Minibinder variants against the THUMP domain of ribosomal RNA large subunit methyltransferase K/L

The target is the THUMP domain of ribosomal RNA large subunit methyltransferase K/L from Methylococcus capsulatus.

Target sequence: TAYRVCLWSRLANRILMSLDRFAAATPEALYDGVQRTDWGRHFGPGATLAVDFSSRRSAITHTLFGAQKVKDAIADQFLEHCGRRPSVRLERPDIRINVHLDADQAVIGLDL

Starting binder: GEDYDLYLGTQELEDDDGNPLYLSEVFFYPKGETDLPLMEVQLWEYEPLSRKEIYRRAIALLESKNFEGENNLVKEKMIEAIKEEIAQ

All structures and binding effects described here are computed predictions, not laboratory measurements.

1. p.Asn71Gln ranks better than the starting design and becomes the incumbent. In the binder's second helix, Asn71 touches only target Met17, whereas glutamine also reaches target Leu110 and Leu112. Its extra methylene probably helps it cover this hydrophobic patch.

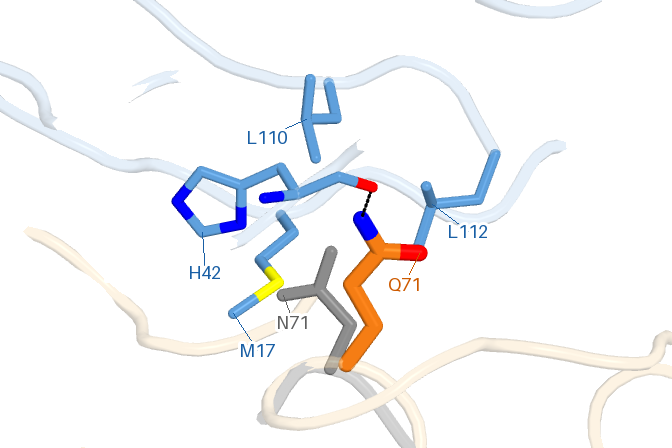
p.Asn71Gln near target Met17, His42, Leu110 and Leu112, with the old binder overlaid on the new pose, the old side chain gray, the new one orange and target residues blue. Each close-up shows one of several predicted models, with close polar atoms joined by dashes; a bond that most other predictions lack is treated as absent in the text.

2. p.Leu36Ile/p.Leu43Lys/p.Gln71Phe is predicted to impair binding. Phe71 keeps the glutamine's partners and adds target His42. However, binder loop residue 36 trades target Ser18 and Asp20 for Arg21, and Lys43, in the third strand, only grazes target Asn13, where leucine rested. These losses may outweigh the ring's added contact, though the three effects cannot be separated.

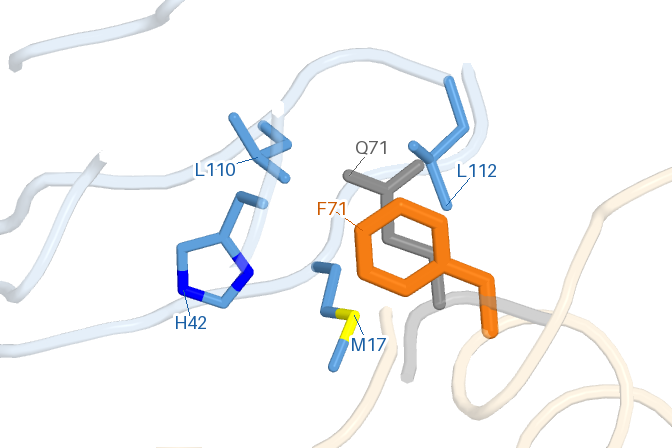
p.Gln71Phe with target Met17, His42, Leu110 and Leu112.

3. p.Lys65Gln/p.Phe67Leu/p.Glu70Lys leaves the ranking about level and is not kept. Binder loop residue 65 loses its hydrogen bond to the backbone of target Leu112, and residue 67 leaves target Ile15. The charge reversal in the second helix removes a salt bridge to target Arg41 and contact with Met17. New contacts with target Ala12 and Arg14 may compensate.

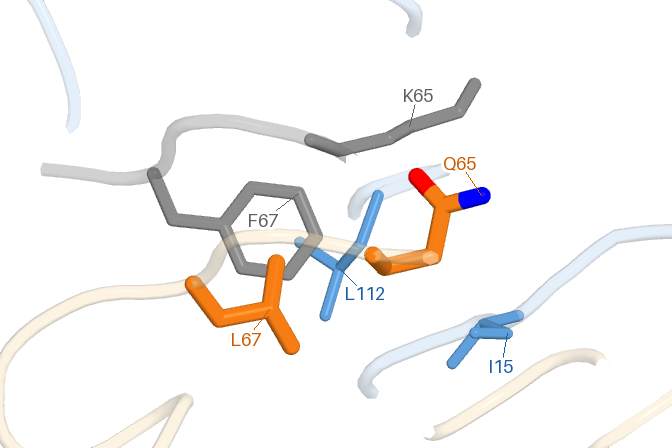
p.Lys65Gln/p.Phe67Leu with target Ile15 and Leu112.

4. With p.Leu38Ile/p.Lys65Tyr/p.Phe67Tyr, predicted affinity falls steeply. In the incumbent, strand residue Leu38 skims the target, while Lys65 and Phe67 both engage target Ile15 and Leu112. The variant cannot be placed reliably, so its contacts offer no explanation. Crowding by two tyrosines in one loop is only a possibility.

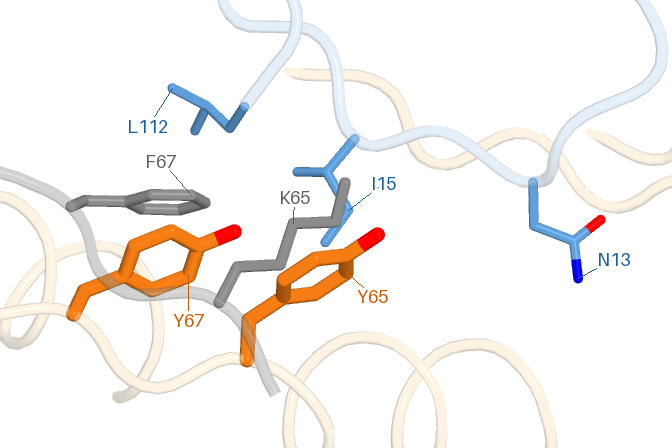
p.Lys65Tyr/p.Phe67Tyr with target Asn13, Ile15 and Leu112.

5. The calculation disfavors p.Trp44Tyr/p.Glu68Pro/p.Gln71Ala. In the third strand, Tyr44 keeps the backbone hydrogen bond to target Asn13 but loses the tryptophan's packing against target Leu11 and Ala12. Ala71 gives up the glutamine's contacts, and loop residue 68 has no stable partner before or after. The pose shifts and binder Glu70 loses its salt bridge. Reduced packing at two sites is a plausible cause.

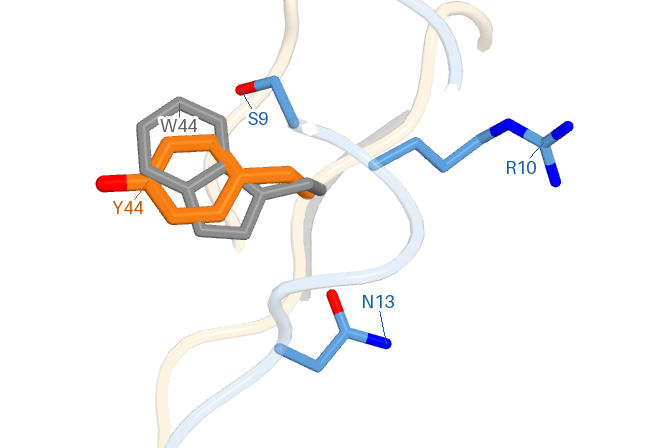
p.Trp44Tyr with target Ser9, Arg10 and Asn13, the old binder overlaid on the new pose.

6. p.Trp44Tyr/p.Tyr46Lys/p.Gln71Asn ranks far better, and all three mutations carry forward. Here Tyr44 retains packing against target Leu11 and Ala12, while loop residue 46 goes from marginal contact to none that persists. The restored Asn71 lies against target Met17, His42 and Leu112 and hydrogen bonds to both the backbone and side chain of His42. Binder Glu70 gains a backbone hydrogen bond with target Arg41 and packs against Arg41 and His42. Asn71 lacks its hydrogen bonds in the starting design, so the changes at 44 and 46 may indirectly help seat this helix.

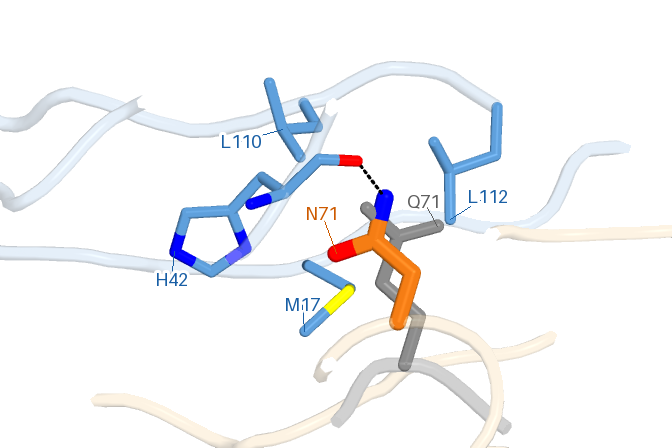
p.Gln71Asn with target Met17, His42, Leu110 and Leu112.

7. The predicted effect of p.Glu40Asp is strongly negative. This third-strand residue keeps its backbone hydrogen bond with target Leu16 but no longer packs against it. Binder Met39 also loses target Ile15 and Met17, although other contacts appear nearby. Since the charge is unchanged, the shorter side chain, or aspartate's poorer fit to strands, is the likely problem.

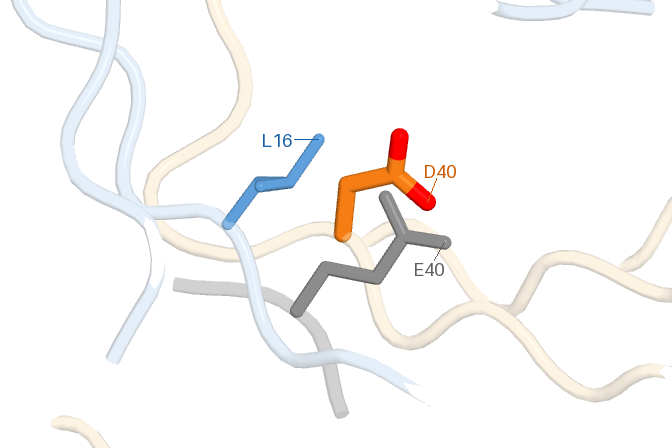
p.Glu40Asp with target Leu16.

8. p.Asn71Leu ranks far worse than the incumbent. Leucine is similar in size to asparagine, but its side chain cannot hydrogen bond to target His42, and it touches only target Leu112. The pose shifts, and binder Lys65 and Glu70 lose their hydrogen bonds to the target backbone. This suggests that the amide positions the helix in a way that hydrophobic contact cannot.

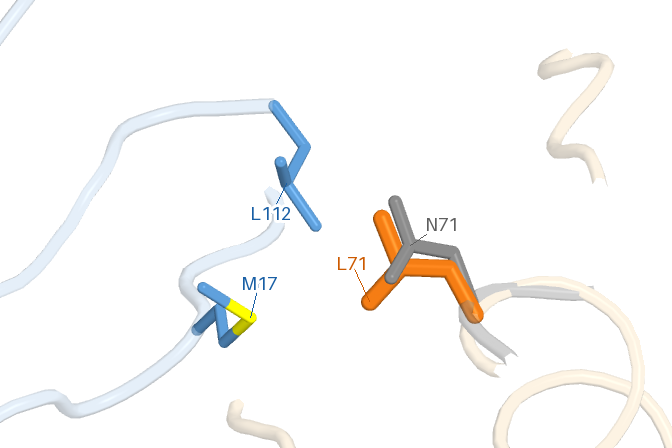
p.Asn71Leu with target Met17 and Leu112, the old binder overlaid on the new pose.

9. p.Leu43Met makes essentially no difference to predicted affinity, so leucine stays. Both side chains lie against target Asn13 from the third strand, and either hydrophobic shape seems adequate.

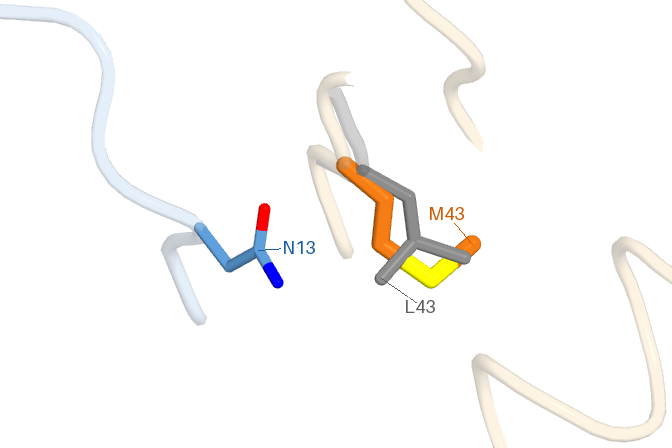
p.Leu43Met with target Asn13.

10. p.Lys65Tyr is strongly disfavored by the calculation. Tyrosine keeps contact with target Ile15 and replaces the hydrogen bond to target Leu112 with packing. Meanwhile, binder Glu70 loses its backbone hydrogen bond with target Arg41 and its packing against Arg41 and His42. The bulky ring may be accommodated at the expense of the neighboring helix.

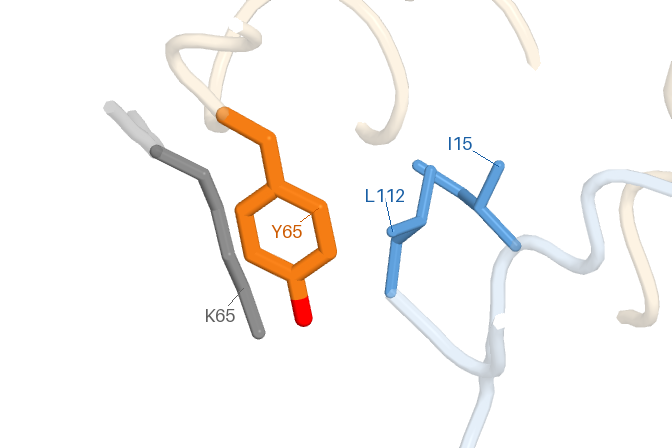
p.Lys65Tyr with target Ile15 and Leu112.

11. For p.Leu38Phe/p.Glu40Gln/p.Asn71Glu, predicted affinity falls sharply. Phe38 gains packing against target Met17 and a backbone hydrogen bond with Ser18, and Gln40 keeps the glutamate's contacts. Glu71, however, loses everything the asparagine held, and binder Glu70 loosens from target Arg41. Disruption of this polar network is a reasonable suspect, but binder Met39 also leaves target Ile15, and no mutation is isolated here.

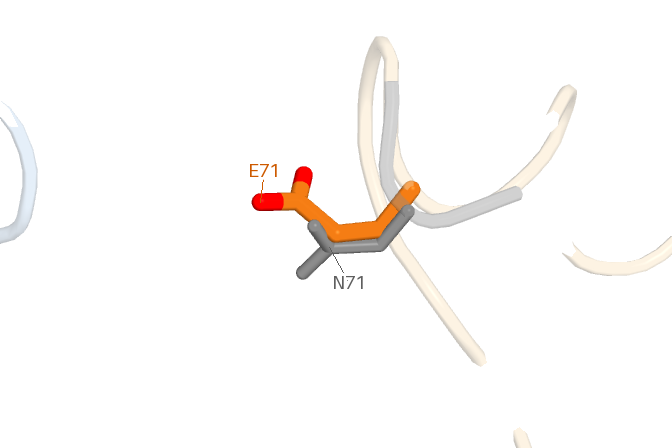
p.Asn71Glu, with the old binder overlaid on the new pose and no target residue near enough to draw.

12. p.Met39Ile/p.Tyr44Ile/p.Leu61Gln is predicted to impair binding severely. On the third strand, Ile39 keeps target Met17 but loses Ile15, and Ile44 keeps target Ala12 and Asn13 but loses Leu11. Gln61, in the first helix, retains the leucine's partners while placing a polar group by target Ile15. Despite some new contacts elsewhere, poorer hydrophobic coverage may explain the combined result.

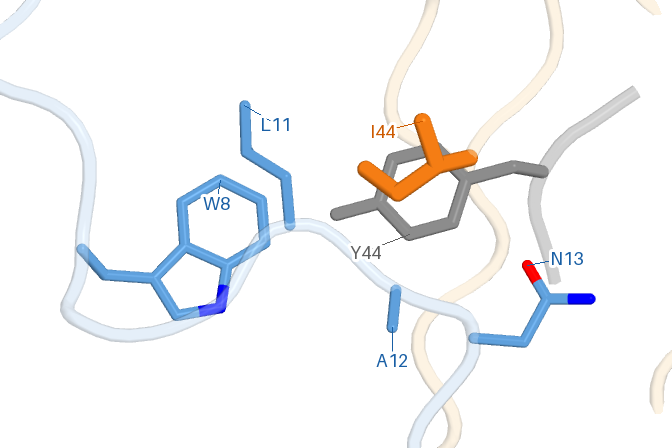
p.Tyr44Ile with target Trp8, Leu11, Ala12 and Asn13.

13. p.Leu61Gly has a negative predicted effect. Leucine packs against target Asn13 and Ile15, which glycine hardly reaches. Binder Tyr44 also loses target Ala12 and its hydrogen bond to Asn13. Removing the side chain probably leaves a gap, and glycine may also weaken the helix.

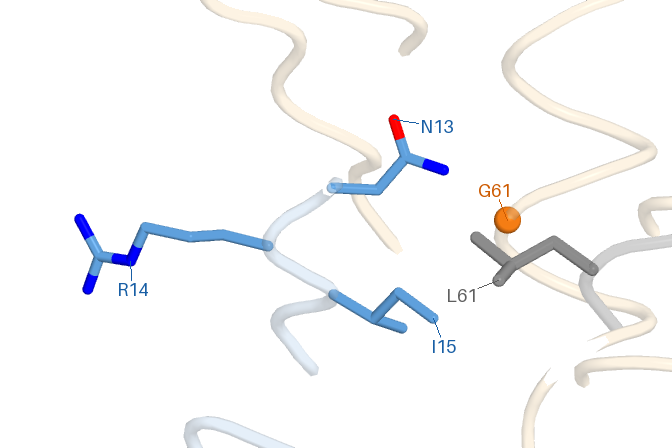
p.Leu61Gly with target Asn13, Arg14 and Ile15.

14. p.Pro37Val ranks worse. Either residue only brushes target Ser18, but the adjoining loop suffers: binder Asp35 loses its salt bridge to target Arg21, and binder Leu36 leaves target Ser18 and Asp20. Proline's restricted backbone probably holds these neighbors in place.

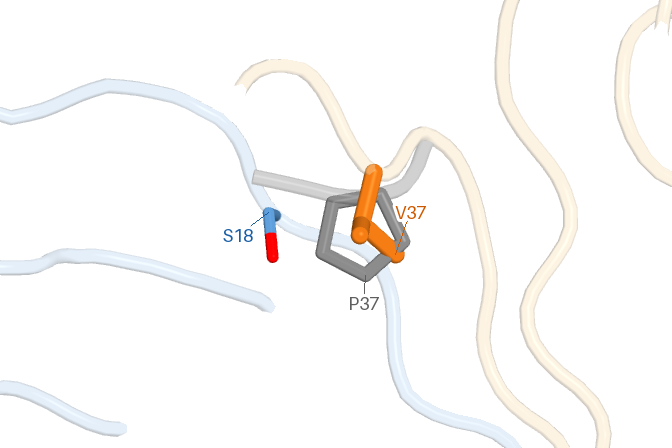
p.Pro37Val with target Ser18.

15. With p.Glu68Tyr, predicted affinity rises, and this variant becomes the incumbent. Glutamate at this loop position makes only glancing contact with target Arg41, His42, Phe43 and Gly44, whereas tyrosine packs along that stretch. Its broad ring appears to suit the surface where the target helix runs into a loop.

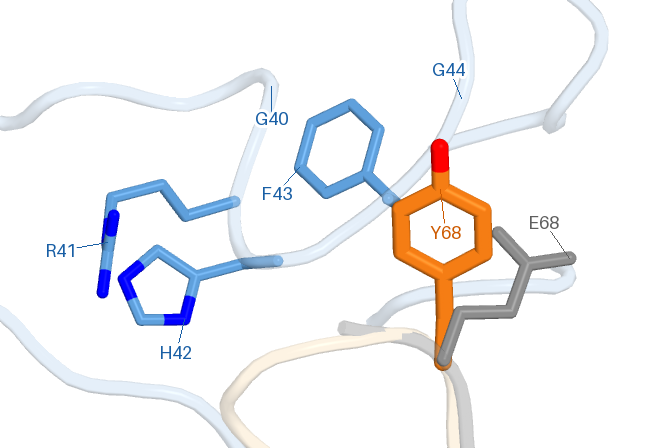
p.Glu68Tyr with target Gly40, Arg41, His42, Phe43 and Gly44.

16. p.Leu38Phe alone is disfavored by the calculation. As in trial 11, light contact gives way to packing against target Met17 and a backbone hydrogen bond with Ser18. Again, binder Met39 loses target Ile15, and binder Glu70 loses its backbone bond with target Arg41. The repeated pattern suggests that the ring gains local contacts by disturbing more useful ones.

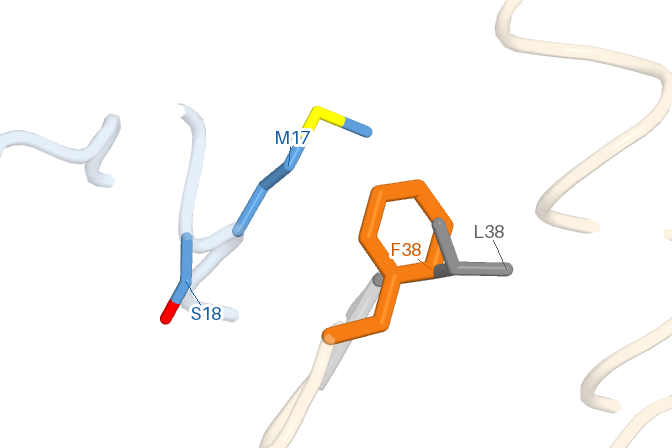
p.Leu38Phe with target Met17 and Ser18.

17. The predicted effect of p.Glu40Gln is roughly neutral, and the incumbent stands. Glutamine preserves both the backbone hydrogen bond and the packing with target Leu16, which binder Gln42 now also touches. Together with trial 7, this suggests that length matters more than charge here.

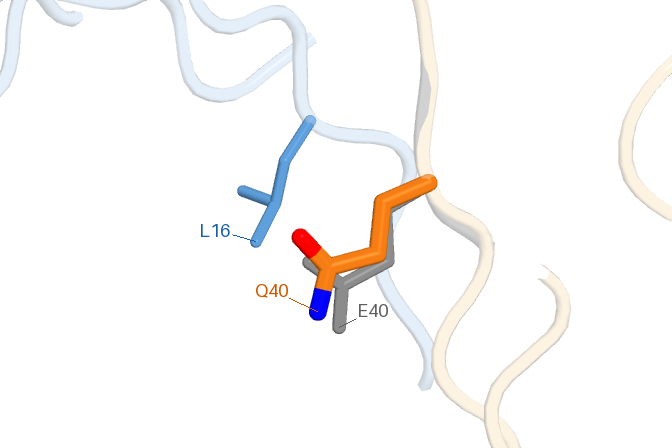
p.Glu40Gln with target Leu16.

18. p.Lys65Gln ranks about the same as the incumbent and is not adopted. The hydrogen bond to the backbone of target Leu112 disappears, leaving only faint contact with target Ile15. That bond seems dispensable, so tyrosine's bulk is the likelier explanation for trial 10.

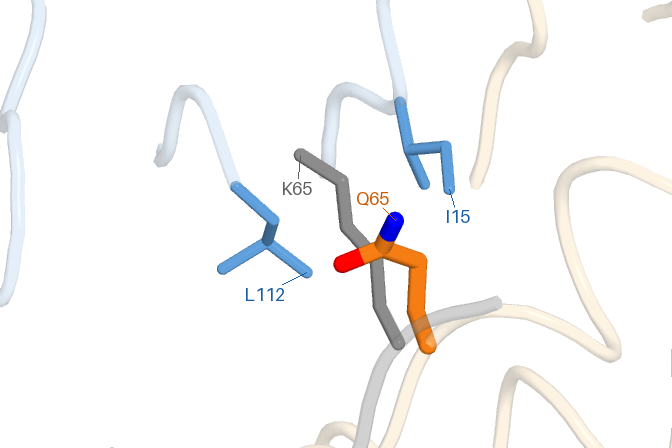
p.Lys65Gln with target Ile15 and Leu112.

The best design overall comes from trial 15. It differs from the start by p.Trp44Tyr/p.Tyr46Lys/p.Glu68Tyr, ranks far better, and has a confidently predicted interface.

Final binder: GEDYDLYLGTQELEDDDGNPLYLSEVFFYPKGETDLPLMEVQLYEKEPLSRKEIYRRAIALLESKNFYGENNLVKEKMIEAIKEEIAQ

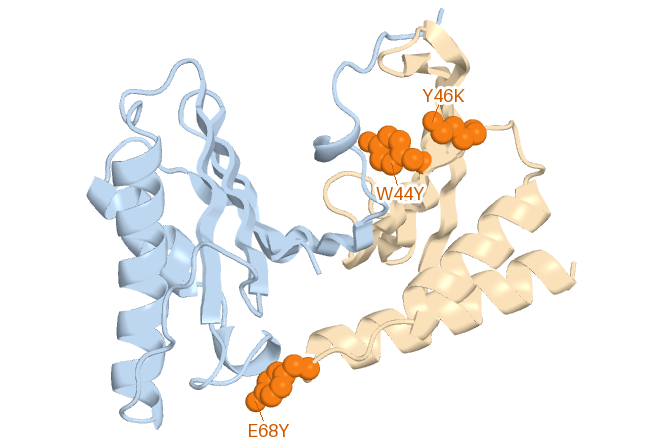
The final complex, with the target pale blue, the binder pale orange and side chains that differ from the start as orange spheres.

The predictions favor a binder strand that pairs with the target backbone, through binder residues 40 and 42 opposite target Leu16 and Arg14. Position 40 suits glutamate or glutamine, and position 43 accepts leucine or methionine. In the best model, binder Met39, Leu61, Leu62 and Phe67 surround target Ile15 with hydrophobic side chains, an aromatic residue at 44 covers target Leu11 and Ala12, and binder Pro37 appears to support the loop reaching target Arg21.

Around target Arg41 and His42, the favored binder residues are tyrosine at 68 for packing and asparagine at 71 for hydrogen bonding, with Glu70 supplying a salt bridge. The preference at 71 depends on context, since glutamine ranks higher in the starting background.

The calculations argue against aspartate at binder position 40, glycine at 61, valine at 37, leucine at 71, phenylalanine at 38 and tyrosine at 65. Added bulk is favored where it covers lightly used surface without dislodging the main contacts around it.